# Mutations in a minibinder against Cryptosporidium ribosomal protein L31

The target is the 60S ribosomal protein L31 from Cryptosporidium.

Target sequence: MAQGNKGSMAPCTRDYTINLSKMVHKISFKKRAPRAIKGIREFAGKVMKTEDVRIDAKLNKFIFSKGVRNLPTRVRVRISRKRSESEDSKDSLYTLVQYIPVATFAGLQTEKVQD

Starting binder sequence: DEDEYYKVKPEEIIEIVKEKYEKMLKEGEKSLIIKFEFEDGSRIFVFIMLDGGEPNIIIAEEENEENSEEFEKKLDKIADELMEYFEKKLKENQ

Computed backbone of the complex, before any changes:
């Protein structure tokens, strides 16, 4: 289990459950979904210590799924630090934030077809 | 800075976050992240950023295993108390 700290800029992956119901309270109801995405992006960048953070389209769709004002209560995300393959700058790292669909947040995740 | 987790009980989180947030504002910083570890080894992050001058708060659980329903309720209570504090501070800073 990789310990999420300084000390290594190597690729790594960690899962988080993010509570969205408390993210933006009474400040701007018209912009909750965009603010949630912005918050998630900045959080992921801070955790993985990268400036390049990419939000997977499925996560974006999920956050906006009830409109810009009604956020899902919680979302499980997979945050991965990866090497850029398209660049000549070595050790160029980026962070990808992916949506993990779960049936319940009391359980870890839904049963999957094994194989 | 060392990247260390505050080893805390849930009731201690609010004051630490308030102190760090006040310092963030005083120093002109735009965001902060605080890492907490509870006695049972559970870990959370409290991340706060200013977005257009308004605080945007993220509470994230780093999970290896399922957390108990009691733990989730404690986090919700902490989040509610933090939001009340930040709403008050936002009105004072406008």
């Amino acid at each position: 289990m990789a310990q999420g700290n300084k000390g290594s800029m190597a690729p790594c992956t960690r899962d988080y459950t993010i509570n969205l119901s408390k993210m933006v309270h009474k400040i701007s109801f018209k912009k909750r979904a965009p603010r949630a995405i912005k918050g998630i992006r900045e959080f992921a960048g801070k955790v993985m210590k990268t400036e390049d953070v990419r939000i997977d389209a499925k996560l974006n769709k999920f956050i906006f799924s009830k409109g810009v004002r009604n956020l899902p209560t919680r979302v499980r995300v997979r945050i991965s630090r990866k090497r850029s393959e398209s660049e000549d700058s070595k050790d160029s790292l980026y962070t990808l934030v992916q949506y993990i669909p779960v049936a319940t947040f009391a359980g870890l995740q839904t049963e999957k077809v094994q194989d | 800075d060392e990247d260390e987790y505050y080893k805390v009980k849930p009731e201690e989180i609010i004051e630490i976050v308030k102190e760090k947030y006040e310092k963030m504002l005083k120093e002109g910083e735009k965001s902060l992240i605080i890492k907490f570890e509870f006695e049972d080894g559970s870990r959370i992050f409290v991340f706060i950023m200013l977005d257009g001058g308004e605080p945007n708060i993220i509470i994230a659980e780093e999970e290896n295993e399922e957390n108990s329903e009691e733990f989730e309720k404690k986090l919700d209570k902490i989040a509610d108390e933090l939001m009340e504090y930040f709403e008050k501070k936002l009105k004072e800073n406008q």

All structures and binding outcomes here are predictions, with no measurements behind them.

## Round 1: D51N, E62D, E87K

Together, D51N, E62D and E87K are predicted to weaken binding. On binder strand 2, Asn51 gives up salt bridges to target Arg35 and Lys38, although it hydrogen-bonds to the latter. The shorter Asp62 loses its salt bridge to target Arg14, and Lys87 leaves target His25. Lost charge pairing may contribute, and the starting design is kept.

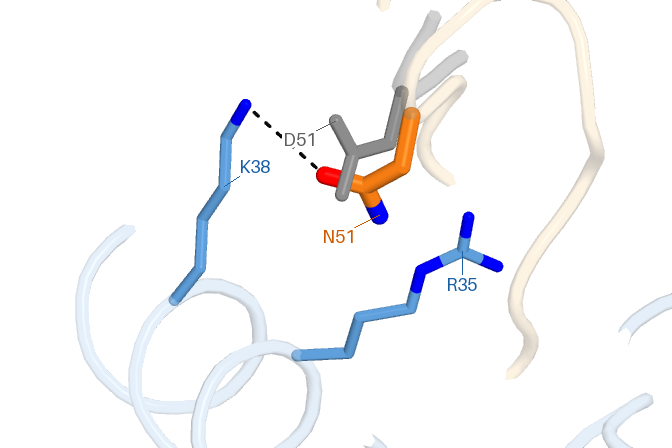
D51N near target Arg35 and Lys38, with the old side chain gray, the new one orange and target residues blue. The close-ups each come from a single predicted structure, whose polar contacts are dashed; the text follows the consensus of the predictions, so the two can differ.

## Round 2: D3R, I59K, D76Y

The calculation strongly disfavors D3R, I59K and D76Y. Originally, the binder's Asp3 forms a salt bridge with target Lys49, while Asp76 and the Ile59 backbone hydrogen-bond to target Asn19. The mutant cannot be placed reliably, so its contacts offer no explanation.

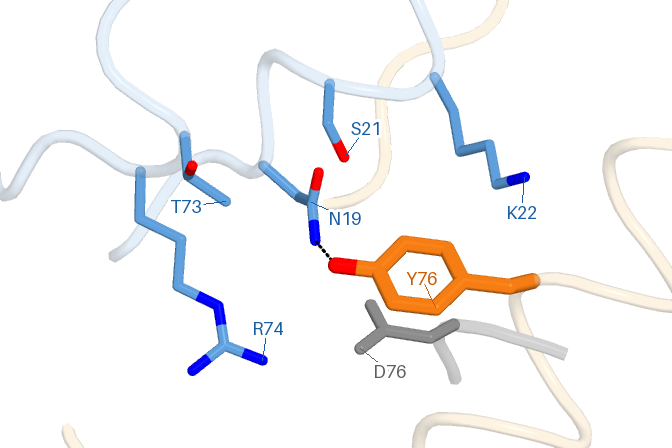
D76Y with target Asn19, Lys22 and Arg74.

## Round 3: D3Y, F47I, M83Y

The predicted effect of D3Y, F47I and M83Y is negative. Tyr3 trades the salt bridge to target Lys49 for contact with target Lys46. Phe47 on strand 2 covers target Glu42, Phe43 and Lys46, whereas the smaller isoleucine reaches only Phe43. The binder shifts, and new hydrogen bonds from Tyr83 to the target backbone at Met23 and His25 apparently do not compensate.

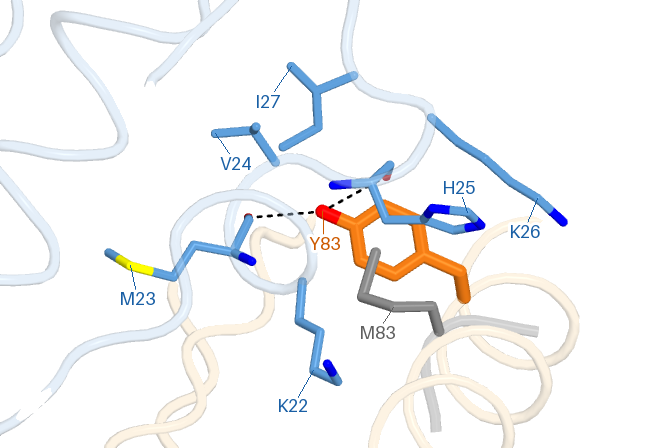
M83Y beside the target stretch from Lys22 to Ile27.

## Round 4: F47W, I57A, E61N

F47W, I57A and E61N are computed to be highly unfavorable. No dependable binding geometry emerges. Besides enlarging residue 47, the set alters two strand 3 residues whose backbones pair with target Met23 and Thr17. Alanine and asparagine are poor strand formers and might unsettle that pairing, but no mutation is isolated.

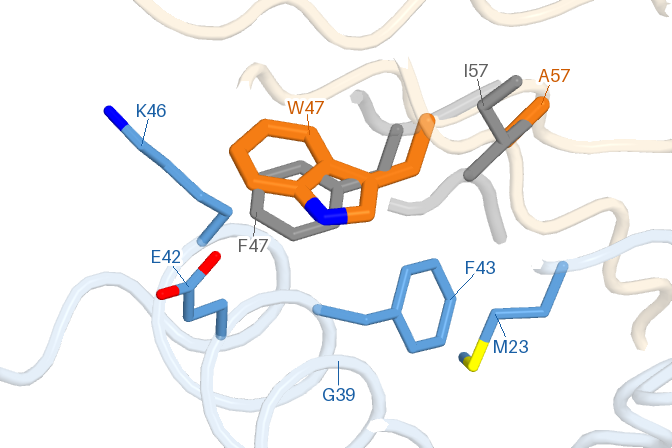
F47W and I57A with target Met23, Glu42, Phe43 and Lys46.

## Round 5: E54Q, D76N, D80W

Binding is predicted to weaken with E54Q, D76N and D80W. Gln54 exchanges contact with target Ile27 and a salt bridge to target Arg35 for a hydrogen bond to target His25. On helix 2, Asn76 still bonds to target Asn19, but Trp80 loses the salt bridge to target Lys22. Removing several acids facing this basic surface plausibly explains the cost.

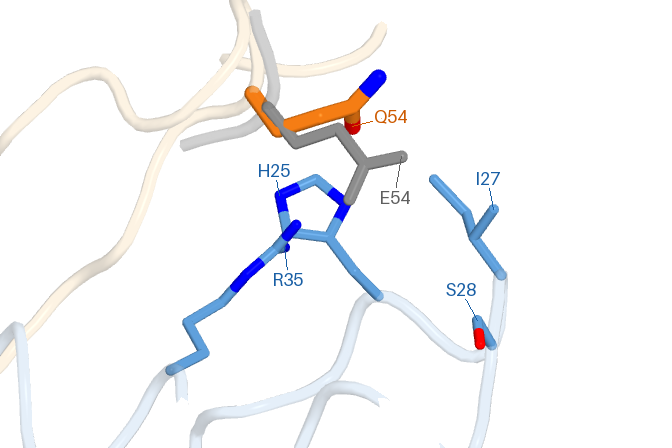
E54Q near target His25, Ile27 and Arg35.

## Round 6: P55V, A79M, E87D

P55V, A79M and E87D leave predicted binding essentially unchanged. Val55, like the proline, makes no lasting target contact, and Met79 rests on target Lys22 as alanine does. Asp87 gains a salt bridge to target Lys26, perhaps offset by binder Lys91 approaching the same positive charge. The starting sequence remains the best design so far.

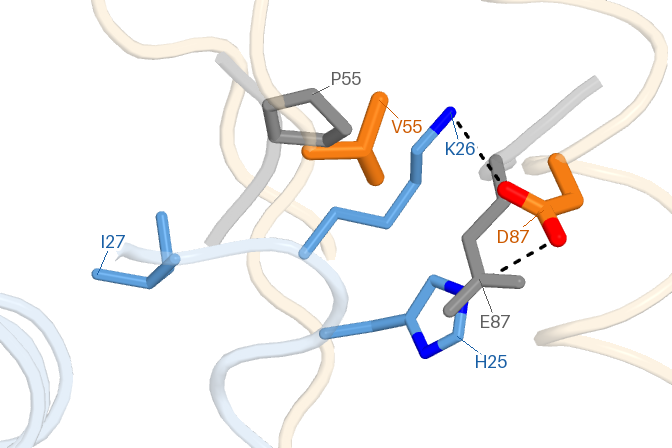
E87D and P55V with target His25, Lys26 and Ile27.

## Round 7: F45H

The single mutation F45H is favored by the calculation and is carried forward. On strand 2, histidine keeps a ring against target Tyr16 and Phe43 but no longer reaches target Val47. Binder Glu62 also loses its salt bridge to target Arg14. A smaller, more polar ring may suit this site, although the contacts do not explain the gain.

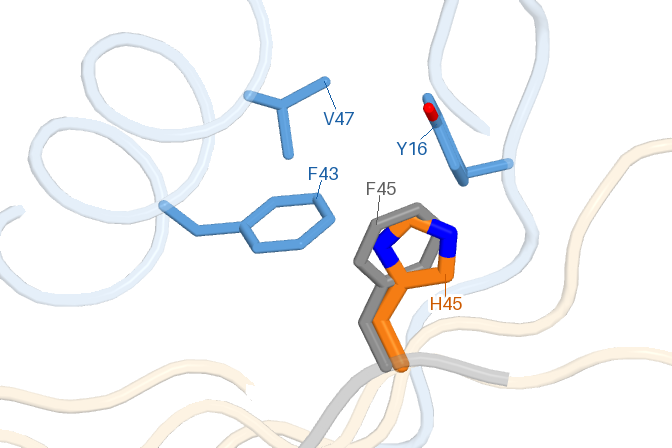
F45H beside target Tyr16, Phe43 and Val47.

## Round 8: F47W, E62Q, L75F

Adding F47W, E62Q and L75F has a large negative predicted effect. Beforehand, Phe47 lies on the target helix, Glu62 contacts target Tyr16, and Leu75 grazes target Asn19. Two bulkier side chains together might disrupt packing, but the mutant has no trustworthy placement from which to judge.

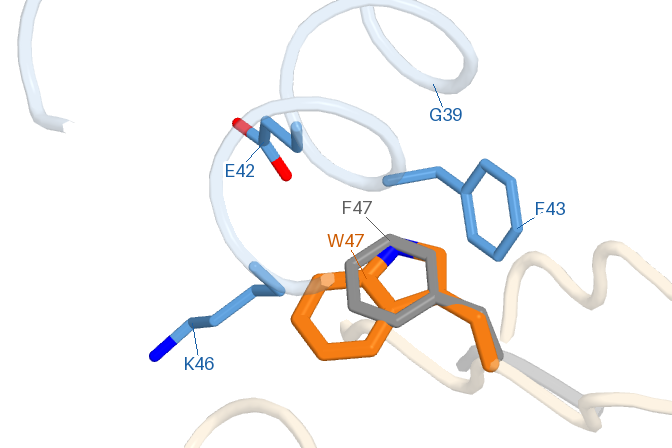
F47W with target Gly39, Glu42, Phe43 and Lys46.

## Round 9: I33L, N56I, E65G

I33L, N56I and E65G are predicted to strengthen binding, and they join F45H in the best design so far. On strand 1, Leu33 retains target Phe43 and Lys46 and adds Val47. Ile56 lies against target Arg35 as asparagine did, and loop position 65 stays off the interface. Binder Ile58 and Glu87 gain contact with target Phe43 and His25, respectively. Fuller nonpolar coverage of the target helix is a plausible cause.

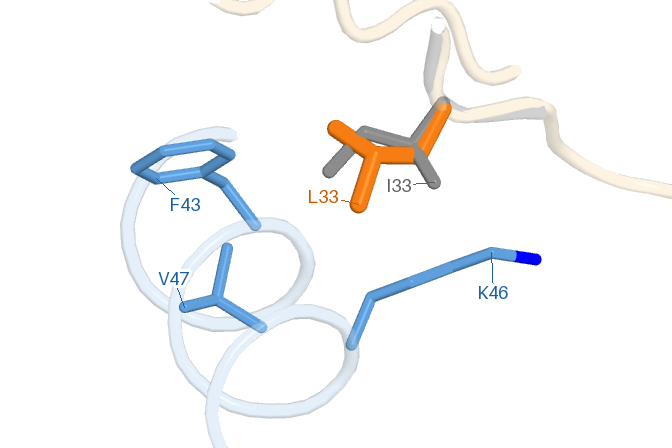
I33L beside target Phe43, Lys46 and Val47.

## Round 10: E63R, M83L, E87N

The calculation is roughly indifferent to E63R, M83L and E87N, which are not kept. In the loop, Arg63 loses a salt bridge to target Arg76 and a backbone hydrogen bond to target Asp15, possibly balanced by relief of repulsion from that aspartate. Leu83 and Asn87 largely withdraw from target His25, suggesting that this contact is dispensable.

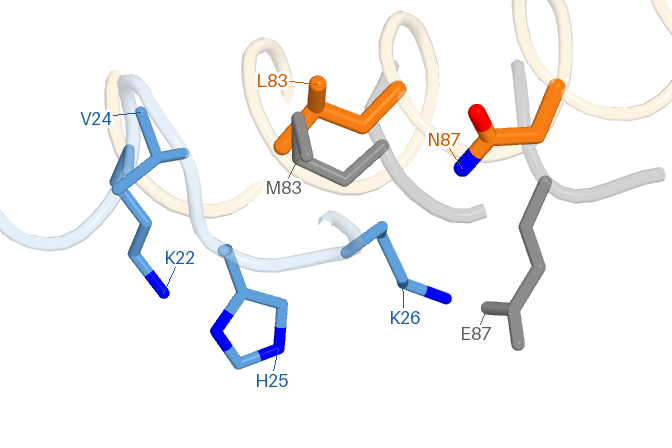
M83L and E87N near target Lys22, Val24, His25 and Lys26.

## Round 11: F47L, E63W, D76N

F47L, E63W and D76N are computed to be about neutral and are set aside. The binder shifts, and Leu47 holds target Glu42 and Phe43 while swapping Lys46 for Gly39. Trp63 and Asn76 lose salt bridges to target Arg76 and Arg74. New contacts may compensate, including Trp63 against target Gln109 and a hydrogen bond from binder Ser31 to target Glu42.

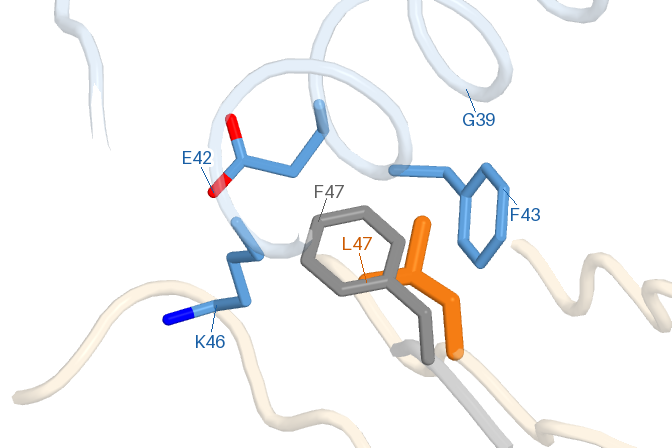
F47L with target Gly39, Glu42, Phe43 and Lys46.

## Round 12: I58W, E72K, D76M

Predicted binding hardly moves with I58W, E72K and D76M, so none is adopted. Trp58 extends its hydrophobic contacts to target Ile18 and Leu20. However, both helix 2 mutations remove salt bridges to target Arg74, and Lys72 puts a positive charge beside it. Added packing and poorer electrostatics may cancel.

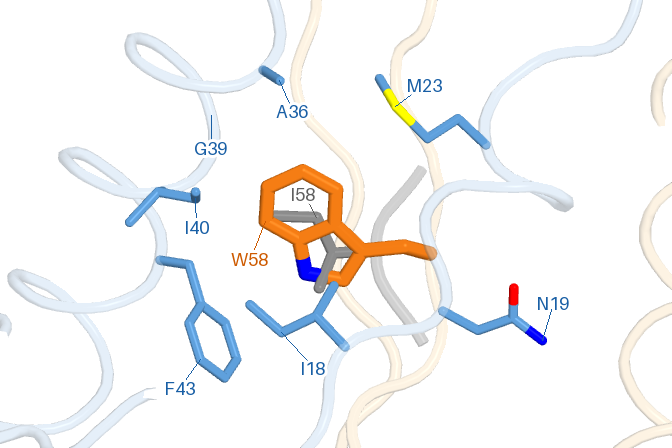
I58W among target Ile18, Met23, Gly39, Ile40 and Phe43.

## Round 13: I58V, I59V, E61V

I58V, I59V and E61V are computed to be favorable and enter the best design so far. Val58 keeps target Met23, Gly39 and Phe43 but loses Ile40. Val59 and Val61 preserve backbone hydrogen bonds to target Asn19 and Thr17. That threonine now also meets the Val61 side chain and hydrogen-bonds to binder Glu63. Valine's preference for β-strands may steady strand 3, though the individual contributions are unresolved.

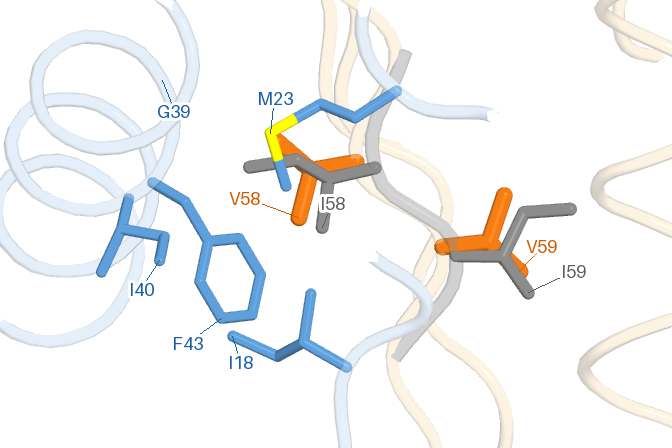
I58V and I59V with target Ile18, Met23, Gly39, Ile40 and Phe43.

## Round 14: E72Y, K73E, D80K

E72Y, K73E and D80K have no clear predicted effect and are dropped. On helix 2, Tyr72 stays against target Arg74, adding contact with target Thr17 and a hydrogen bond to target Arg76. Glu73 only brushes the target. Lys80 forfeits the salt bridge to target Lys22, which may offset the gains.

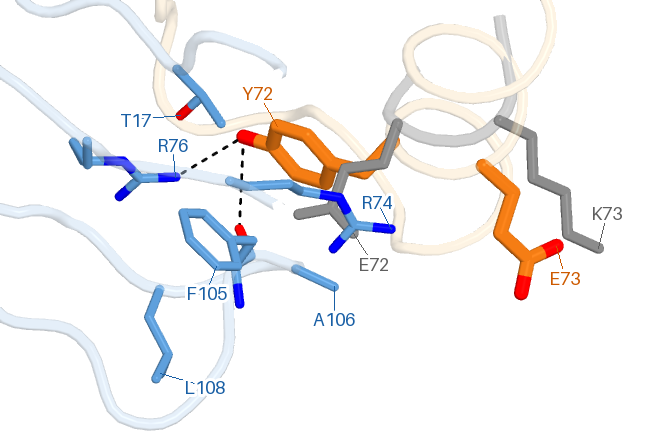
E72Y and K73E near target Thr17, Arg74 and Arg76.

## Round 15: N67Y

N67Y is neither favored nor disfavored by the calculation and is not retained. The loop asparagine skims target Arg76, whereas tyrosine lies against target Phe105. Binder Val61 meanwhile loses its packing with target Thr17, so the new aromatic contact brings no evident net benefit.

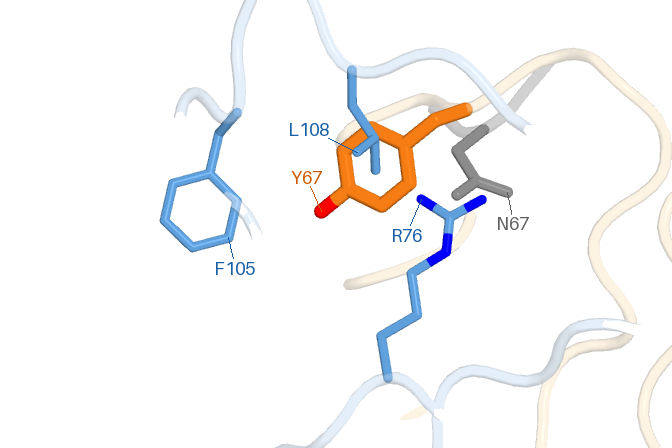
N67Y with target Arg76, Phe105 and Leu108.

## Round 16: M49H, D51Q, E54M

With M49H, D51Q and E54M, computed binding stays level and the best design so far stands. His49 contacts target Lys38 and Glu42 as methionine does. Gln51 loses its salt bridges but hydrogen-bonds to the backbone of target Arg35, and Met54 extends from target Phe29 to Ser28. These neutral contacts appear able to replace the charge pairing.

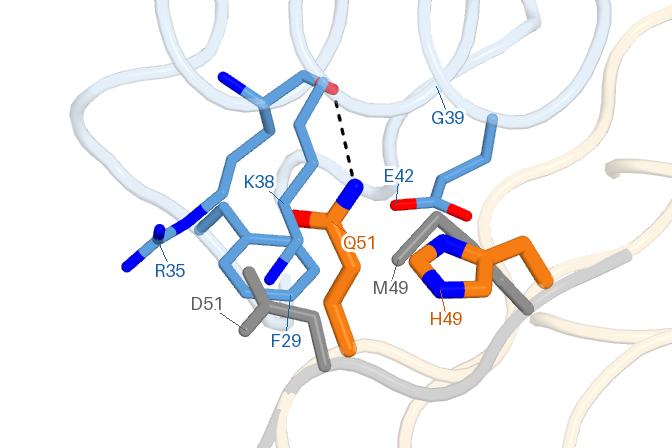
D51Q and M49H beside target Arg35, Lys38 and Glu42.

## Round 17: S42N, F47W, L75M

S42N, F47W and L75M make little predicted difference and are not carried forward. Binder position 42 remains off the interface, Met75 adds target Ile18, and Trp47 covers the same target residues as phenylalanine. Tryptophan therefore fits here, suggesting that the losses in rounds 4 and 8 depend on the accompanying mutations or the earlier background.

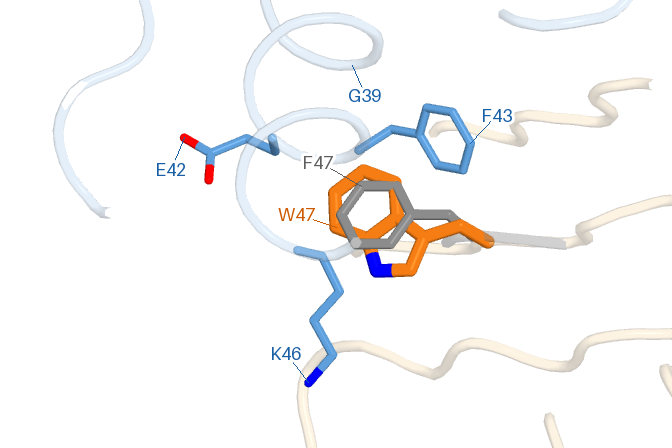
F47W near target Gly39, Glu42, Phe43 and Lys46.

## Round 18: M49L, I57L, D80K

The predicted effect of M49L, I57L and D80K is negligible, and they are left out. Leu49 maintains contact with target Lys38 and Glu42, and Leu57 keeps the backbone hydrogen bond to target Met23. Lys80 again loses the salt bridge to target Lys22, which seems inessential in this background.

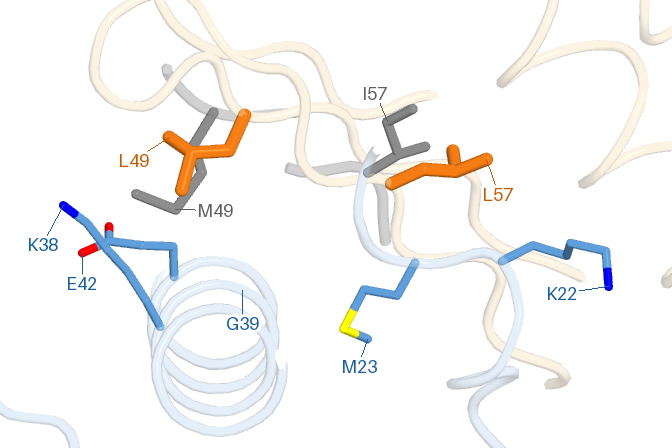
M49L and I57L with target Met23, Lys38 and Glu42.

## The resulting design and the target's preferences

The best design overall comes from round 13 and carries I33L, F45H, N56I, I58V, I59V, E61V and E65G. The calculation strongly favors it over the start and models its interface with confidence.

Final binder sequence: DEDEYYKVKPEEIIEIVKEKYEKMLKEGEKSLLIKFEFEDGSRIHVFIMLDGGEPIIVVAVEENGENSEEFEKKLDKIADELMEYFEKKLKENQ

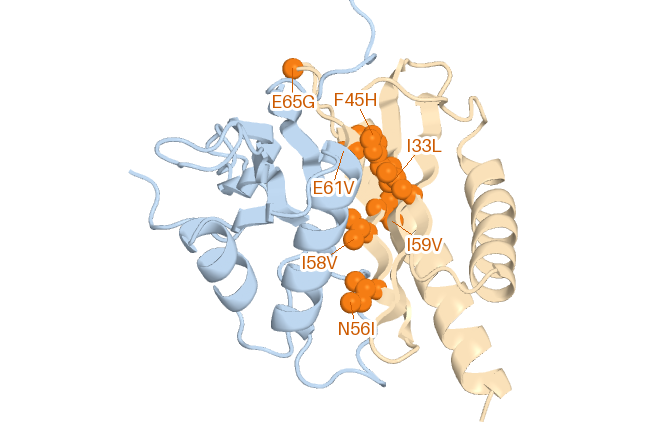
The final complex, with the target pale blue, the binder pale orange and side chains that differ from the start as orange spheres.

The predictions favor a binder strand whose backbone at 57, 59 and 61 pairs with target Met23, Asn19 and Thr17, with β-branched nonpolar residues at 56, 58, 59 and 61. Around target Phe43, they favor leucine at 33, valine at 58 and a hydrophobic side chain at 47 that also reaches target Glu42. Histidine at 45, against target Tyr16 and Phe43, is the only gain traced to a single mutation.

Around this core, binder Asp51, Glu63, Asp76 and Asp80 complement the target's arginines and lysines. These salt bridges can be traded away in some combinations, but none of those trades improves predicted binding, nor do the sets adding peripheral aromatics. The predictions argue against stripping several acids without compensating contacts, and against combining extra bulk at 47 with poor strand formers along the paired edge or with phenylalanine at 75.